A binder for this site on L-fucose mutarotase faced a mixed chemical surface. Valines, prolines and a tryptophan lay among acidic and basic side chains, spread over helices, strands and loops. Covering nonpolar groups is generally favorable, but taking water away from a charge is costly unless a partner replaces it, and here both kinds of group sat close together.

Target sequence: MLKGIPTRIGSDLLKALADMGHGDLIIIADDFYPPITKTPGGVSIQAKGNTAAEMIEDILKLMPLDVDYCEHPVEYMVPDQDAGVSMDRPKVWDDAVEAVVRNGYAPKIVGEIERTKFYEKAGKAYVTVCTSERQPYGCFILQKGVL

The starting design, a 94-residue minibinder: GKFKYSSLSKAYVRAQLRAMMRVLEELIEELEKNADDEKALEEIIKKMEKLLENFEEYVESLPEENKEEGLMWYAFAAFLVKRAFKEFKKRRSQ

Co-folded model of the target and the binder:
């Protein structure tokens, strides 16, 4: 057990966060996300038993966001504009924004990214964290910054 | 269904304002719980001040159609902080 490390952050995730460079991406994925198909060559880490917002909260205690070089270093997945999806705003998006704000960031750094573009961007991610999140569109891209 | 790929949609803006208010309410509760811990109090006050700064900046960045609502939320947030600091100062002086 280490001082200052949230208990949700296992040794594999801690190593991944430490190894990520400035501008590298980490995916916080829902329970349905296929990490091998979407991030070939990347690292997949299992964080079952946790929601997406819980993992974001604890990751942000350790990993700085790229607020200096990226307009939206946190992005949540939204339906493609032309997909005809009708849904209420999922609570998981709001929970994630709260986690970002609680960690001292302005909420304007949280953006939206359409599902198709999400998967394209996710193909370049360093690591995917697979959570037990079951709310629709409960997937996020975080971009590591510098202290 | 309509989802705009835009960080400035009305639903998006209201969610951001609400998130800041919920976090502010949490910080006010933490201030009450840590009344006897000076180091914790200093940290909480710094977080509250940072949150208000972020709140003001966000409202200033809003398009005109959202600006009036944003200013109302910010004014209420600032009022809650002022009230919390007055109550805190009153108890420390007793």
């Amino acid at each position: 057990m280490l001082k200052g490390i949230p208990t949700r952050i296992g040794s594999d995730l801690l190593k991944a966060l430490a190894d990520m460079g400035h501008g590298d991406l980490i995916i916080i994925a829902d329970d349905f996300y296929p990490p091998i198909t979407k991030t070939p060559g990347g690292v997949s880490i299992q964080a079952k038993g946790n929601t997406a917002a819980e993992m974001i909260e604890d990751i942000l205690k350790l990993m700085p966001l790229d607020v200096d070089y990226c307009e939206h270093p946190v992005e949540y997945m939204v339906p493609d504009q032309d997909a005809g999806v009708s849904m209420d705003r999922p609570k998981v998006w709001d929970d994630a924004v709260e986690a970002v704000v609680r960690n001292g960031y302005a909420p304007k750094i949280v953006g939206e990214i359409e599902r198709t573009k999400f998967y394209e961007k996710a193909g370049k991610a360093y690591v995917t964290v697979c959570t037990s999140e079951r709310q629709p569109y409960g997937c996020f891209i975080l971009q590591k910054g510098v202290l | 269904g309509k989802f705009k790929y835009s960080s400035l949609s009305k639903a998006y803006v209201r969610a951001q304002l609400r998130a800041m208010m919920r976090v502010l309410e949490e910080l006010i509760e933490e201030l009450e719980k840590n009344a006897d811990d000076e180091k914790a109090l200093e940290e909480i006050i710094k977080k509250m001040e940072k949150l208000l700064e972020n709140f003001e900046e966000y409202v200033e960045s809003l398009p005109e159609e959202n600006k009036e609502e944003g200013l109302m939320w910010y004014a209420f947030a600032a009022f809650l902080v002022k009230r919390a600091f007055k109550e805190f100062k009153k108890r420390r002086s007793q």

All structures were computed, and every rise or fall in binding was a prediction that no experiment checked.

At the start, the binder's first helix laid Q16, A19, M20 and V23 across target V97, V101 and P107, while R22 and E26 paired with target E98 and R102. Its second helix met the target loop around G104 and reached K108. The binder's N-terminal loop placed F3 against target P79, M87 and W93. Each design was made from the incumbent, the best design up to that point.

## Design 1: F3Y

F3Y left computed binding about where it was. In the binder's N-terminal loop, the phenylalanine had rested on target P79, M87 and W93, whereas the tyrosine only grazed Q81. The contacts did not explain why leaving that nonpolar patch cost so little. The starting design remained the incumbent.

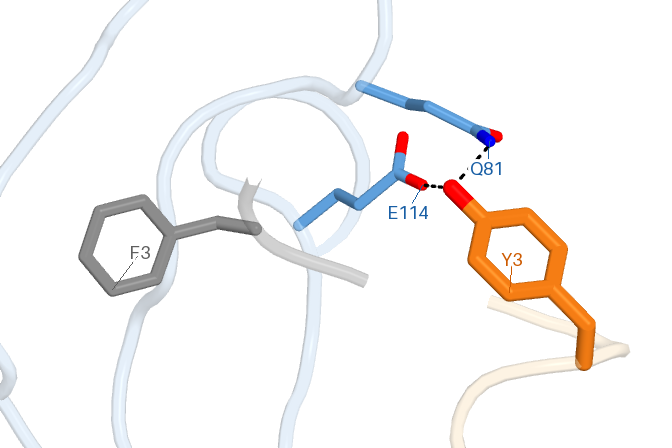
F3Y near target Q81 and E114, with the old binder laid onto the new pose; in close-ups the old side chain is gray, the new one orange and target residues blue. Throughout, dashed lines are the polar contacts of just the one model drawn; the text follows the consensus of the predictions, so the two can differ.

## Design 2: L27F

L27F was predicted to strengthen binding. The leucine, on the first helix, had made no lasting contact with the target, but the phenylalanine lay against target R102. An aromatic ring can cover an arginine's aliphatic stem or stack with its charged end, which may account for the gain. The binder's loop also gained contacts: F3 with target V78, Y5 with Q81, and the S6 backbone with E112. This design became the incumbent.

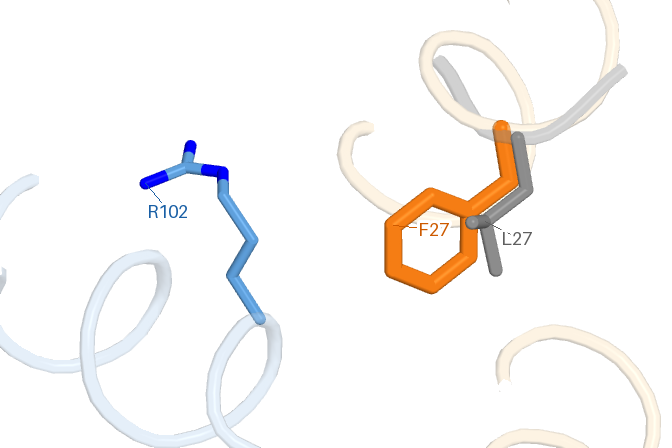
L27F beside target R102.

## Design 3: A19G/F27A/E57D

With A19G/F27A/E57D, computed binding went down sharply. No reliable pose emerged, so only the old contacts could be read: binder A19 on target V97, F27 on R102, and E57, on the second helix, in a salt bridge with K108. Every mutation shortened a contacting side chain, and glycine also tends to destabilize helices. Any of these could have contributed, and none was kept.

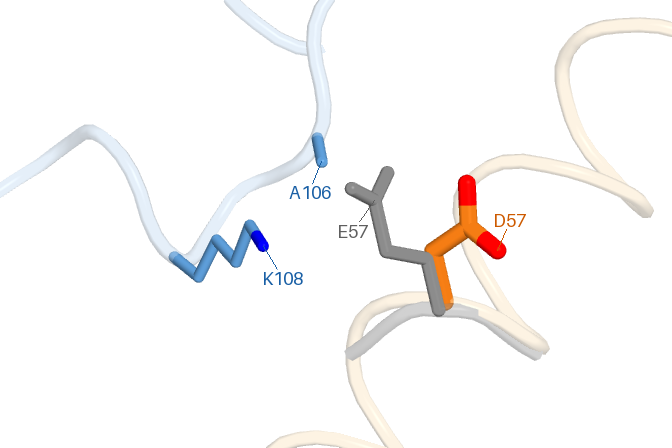
E57D near target A106 and K108, with the variant laid onto the earlier design's pose.

## Design 4: A19E/S61I

A19E/S61I was a much poorer predicted binder, and its placement on the target was also uncertain. Binder A19 had sat on target V97, and S61 had just brushed K108. A glutamate at 19 would bring bulk and negative charge near target D94 and E98, while isoleucine would offer K108 no polar partner. These explanations remained inferences, and the incumbent stood.

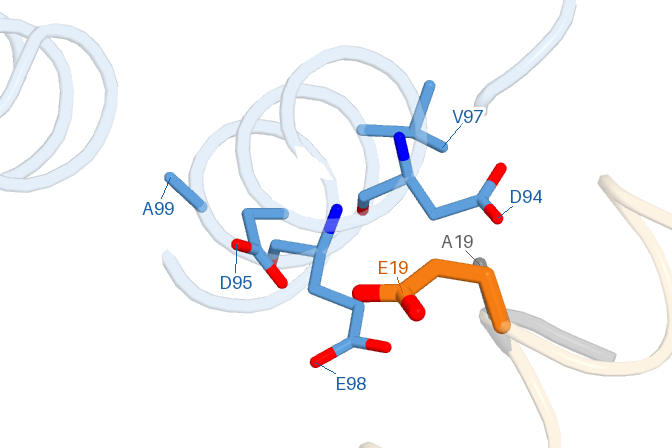
A19E near target D94, D95, V97, E98 and A99, with the variant laid onto the earlier design's pose.

## Design 5: F3Y

F3Y, now in the presence of F27, came out level in the prediction. The binder's ring exchanged target V78, P79, M87 and W93 for contact with E112, and binder Y5 lost Q81. This tolerance of rearrangement suggested a loop with several comparable positions. The mutation was not adopted.

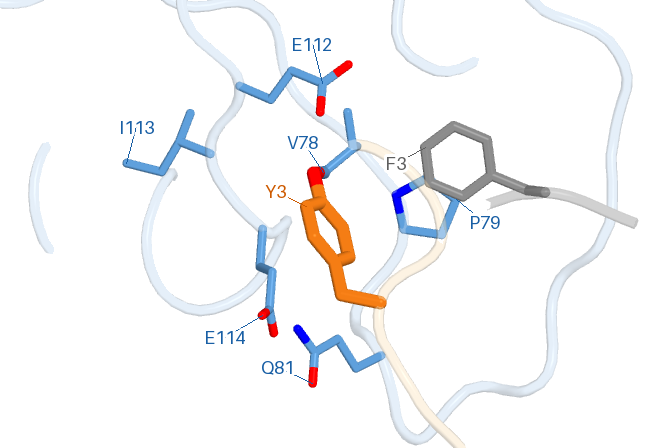
F3Y near target V78, P79, Q81, E112, I113 and E114, with the old binder laid onto the new pose.

## Design 6: Y5R

Y5R made no clear difference to predicted binding. The binder's tyrosine had lain on target V78, Q81 and E114. The arginine instead rested on E112 and hydrogen-bonded to its backbone. Positive charge seemed suited to this acidic strand, but no salt bridge formed, and the new contacts may simply have offset the old. The incumbent was unchanged.

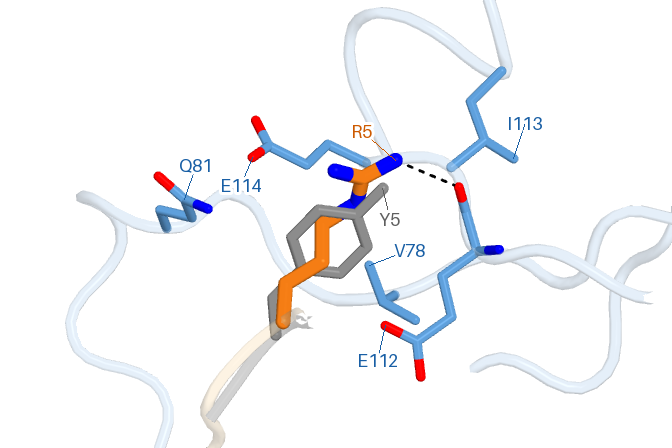
Y5R with target V78, Q81, E112, I113 and E114.

## Design 7: F3Y/E26Q

For F3Y/E26Q, computed binding held roughly steady. Binder Y3 kept target V78 and W93, gave up P79 and M87, and hydrogen-bonded to E112. On the first helix, E26 had formed a salt bridge with target R102 while sitting near the like charge of E98. Glutamine removed that repulsion but kept only a hydrogen bond to R102, plausibly an even trade. Neither mutation was carried forward here.

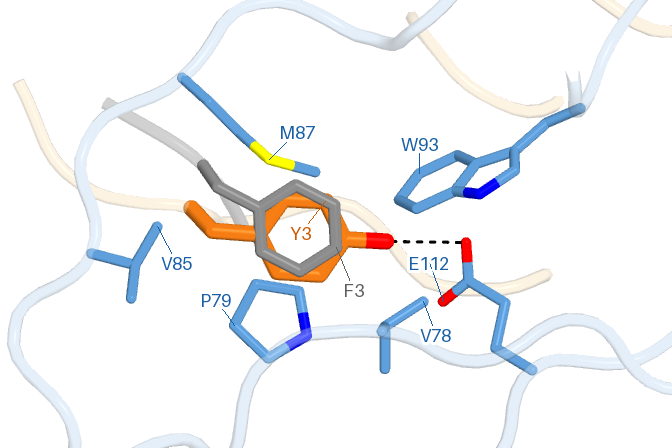
F3Y with target V78, P79, V85, M87, W93 and E112.

## Design 8: G1R/S6H

G1R/S6H was predicted to bind about as well as the incumbent, which stayed in place. Binder G1 had made backbone hydrogen bonds with target S86, M87 and D88, whereas arginine only skimmed D88. Histidine lost the S6 backbone bond to target E112. Binder Y12 and E57 also stopped resting on E112 and K108, respectively. The contacts left the even result unexplained, though exposed hydrogen bonds often add little because water competes for them.

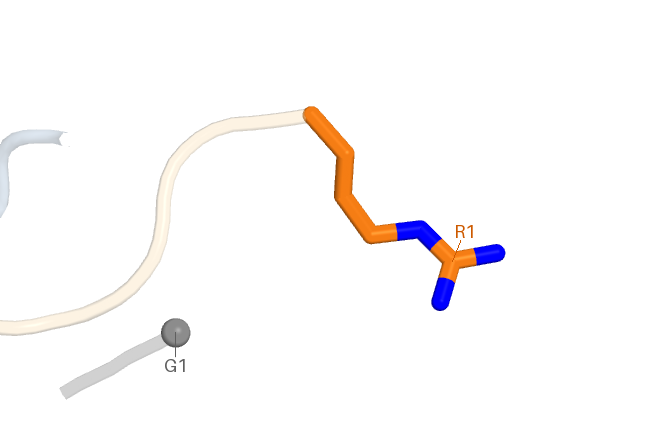
G1R, with the old binder laid onto the new pose and no target residue close enough to be drawn.

## Design 9: F3L/A19Q/L51V

F3L/A19Q/L51V came out far behind in the prediction and was dropped. Binder L3 retained target V78, P79 and W93 but lost M87, and loop contacts at positions 5 and 6 disappeared. V51, on the second helix, still touched target V101, as leucine had. Q19 kept V97 while adding contact with E98 and a hydrogen bond to D94. Extra contacts thus guaranteed nothing: glutamine may have crowded a space suited to alanine, although the mutations could not be separated.

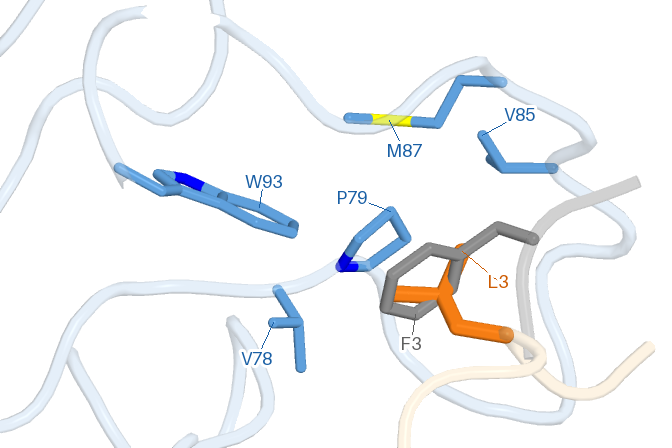
F3L with target V78, P79, V85, M87 and W93.

## Design 10: A19V/E26V

A19V/E26V was predicted to weaken binding greatly. Beyond target V97, binder V19 now pressed on D94 and E98, placing nonpolar bulk against acids. V26 lost the salt bridge to R102 and supplied nothing in its place. Binder Y12 also came away from target E112, and L51 from V101. Valine's modest helix propensity may have added to the cost at either position. The incumbent was retained.

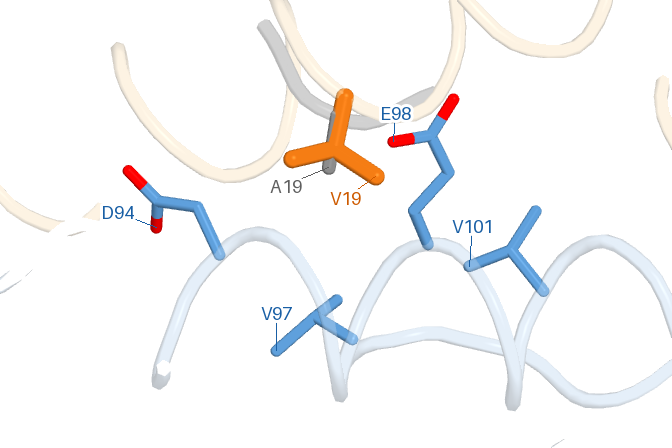
A19V with target D94, V97, E98 and V101.

## Design 11: M20L/E26W/L51S

Computed binding fell a long way with M20L/E26W/L51S. Binder M20 had spanned target V101 and P107, but leucine reached only P107, and S51 lost V101 as well. W26 lay against R102 without the former salt bridge. Binder Y5 also lost target Q81, and E57 lost K108. Uncovering the nonpolar V101 was a plausible cause, though no mutation was isolated. All were discarded.

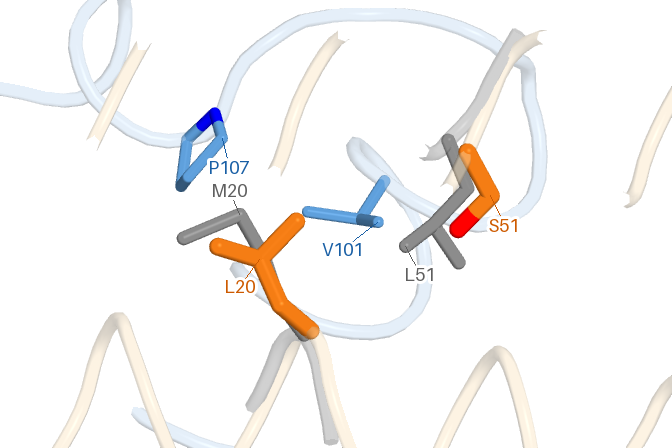
M20L and L51S with target V101 and P107.

## Design 12: S6G/S61E

S6G/S61E came out ahead in the prediction. Glycine preserved the binder's backbone hydrogen bond to target E112, which needed no side chain. On the second helix, S61 had hardly reached target K108, but the longer, negatively charged glutamate formed a salt bridge with it, while binder E57 stopped packing against that lysine. The new charge pair was the likelier source of the gain, though glycine's flexibility might also have helped. Both mutations entered the incumbent.

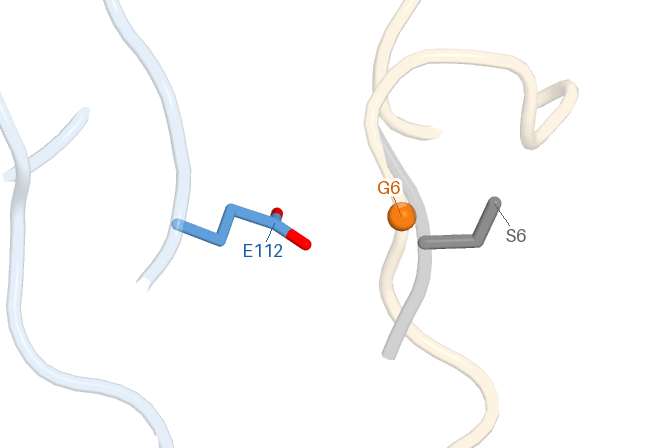
S6G beside target E112.

## Design 13: Y12N/N54W

Y12N/N54W was predicted to bind far worse. Binder Y12, on the first helix, had hydrogen-bonded to the target backbone at V110 and rested on E112; asparagine bonded to R89 and E112 instead. Binder N54 had bonded to the backbone of G104 and touched A106, whereas tryptophan spread over G104, Y105 and A106 without that bond. Binder Y58 also lost P107. Together the results suggested that these well-placed bonds to the target backbone were hard to replace. Neither mutation was kept.

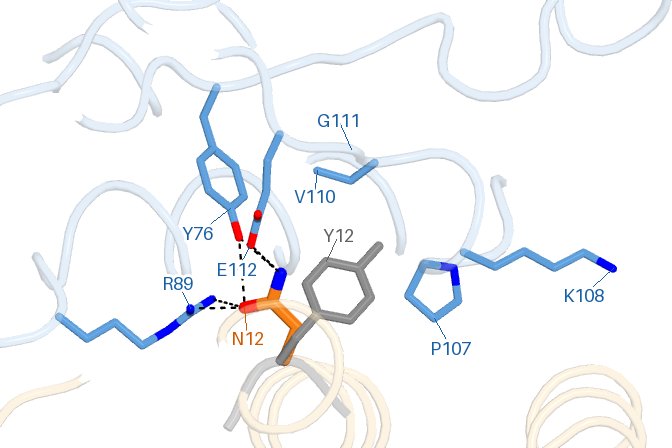
Y12N with target Y76, R89, P107, K108, V110, G111 and E112.

## Design 14: Y5R/S7T/E26Q

Y5R/S7T/E26Q was a better predicted binder and became the incumbent. Binder Y5 had by now been resting on target W93. The arginine formed a salt bridge with E114, bonded to the P79 backbone and lay against Q81. T7, like the serine before it, touched the target only lightly, and Q26 again replaced the R102 salt bridge with a hydrogen bond, easing repulsion from E98.

Elsewhere, binder G1 and F3 gained backbone bonds to target R89 and M87, and K2 paired with D88, while Y12 left E112. Y5R and E26Q had each appeared earlier without benefit, so the gain may have depended on their combination or on a loop now containing G6 and T7.

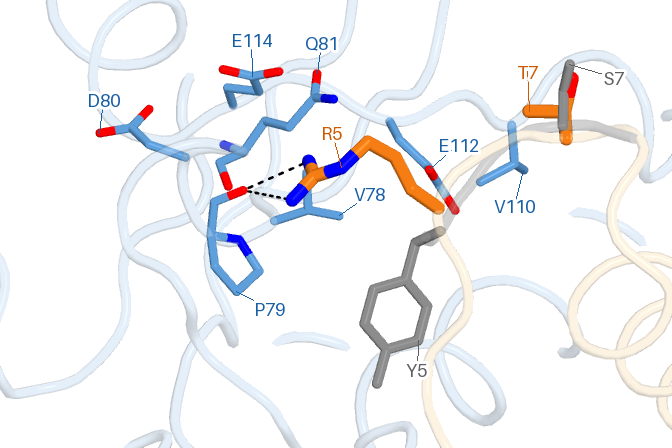
Y5R and S7T with target V78, P79, D80, Q81, V110, E112 and E114.

## Design 15: F3Y/V81A

F3Y/V81A neither raised nor lowered computed binding appreciably. Binder Y3 kept the phenylalanine's contacts with target V78, M87 and W93 and added a hydrogen bond to E112. Binder position 81, on the third helix, had no persistent target contact with either side chain. Binder Q26 gained a bond to target E98 and L51 lost V101, so small changes may have cancelled. The incumbent stayed.

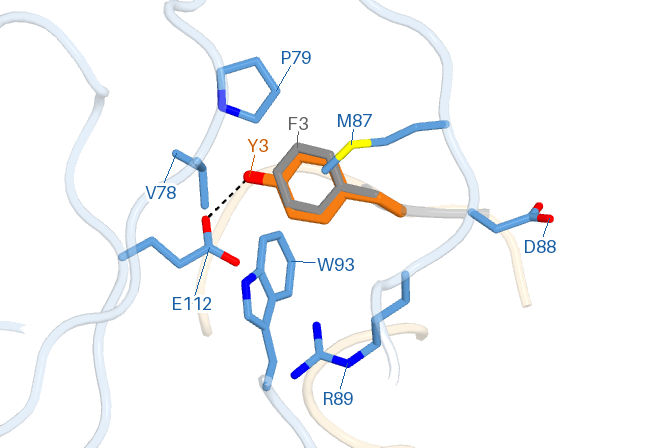
F3Y with target V78, P79, M87, D88, R89, W93 and E112.

## Design 16: F3Y

On its own, F3Y again left predicted binding essentially unchanged and was not adopted. The binder's tyrosine preserved the nonpolar contacts and the backbone bond to target M87, and its hydroxyl reached E112, while binder E57 lost its salt bridge to K108. The added hydrogen bond perhaps only repaid the cost of taking the hydroxyl out of water.

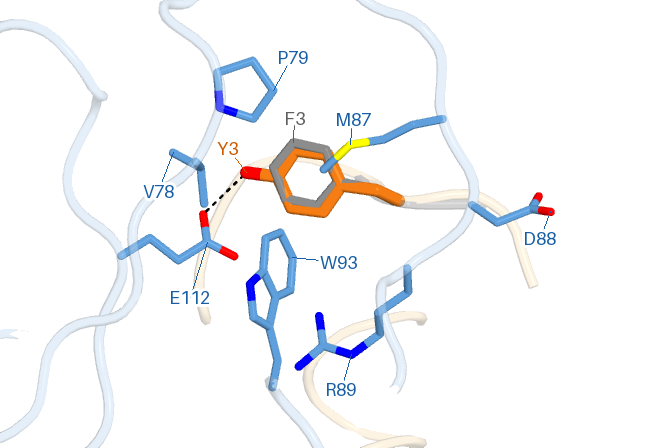
F3Y with target V78, P79, M87, D88, R89, W93 and E112.

## What the target wanted

Design 14 was the best overall, carrying Y5R/S6G/S7T/E26Q/L27F/S61E. It was predicted to bind far better than the start, with a confidently modelled interface.

Final sequence: GKFKRGTLSKAYVRAQLRAMMRVLEQFIEELEKNADDEKALEEIIKKMEKLLENFEEYVEELPEENKEEGLMWYAFAAFLVKRAFKEFKKRRSQ

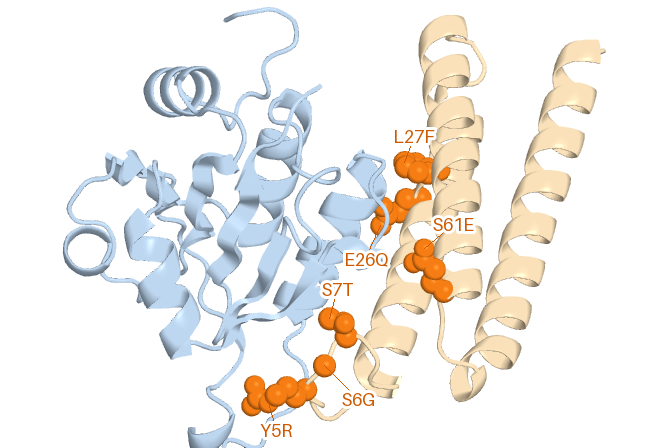
The final complex, with the target pale blue, the binder pale orange and side chains that differ from the start shown as orange spheres.

The predictions favored a nonpolar center, with binder A19, M20, V23 and L51 covering target V97, V101 and P107 alongside Q16. They also favored an aromatic ring at binder position 27 against target R102, the only gain traced to a single mutation. At position 3, phenylalanine and tyrosine served about equally, both able to sit on target V78, M87 and W93.

Around that center, the preferred design matched charges, with binder E57 and E61 at target K108, R22 at E98, K2 at D88 and R5 at E114. It placed a neutral hydrogen-bonding side chain at 26 and kept Y12 and N54 bonded to the target backbone.

The predictions disfavored designs that replaced the small alanine at 19, put a nonpolar residue at 26, shortened the side chains around target V101, or gave up Y12 and N54 together. Each of these warnings came from combined mutations, so they marked changes to avoid without establishing the cost of any one.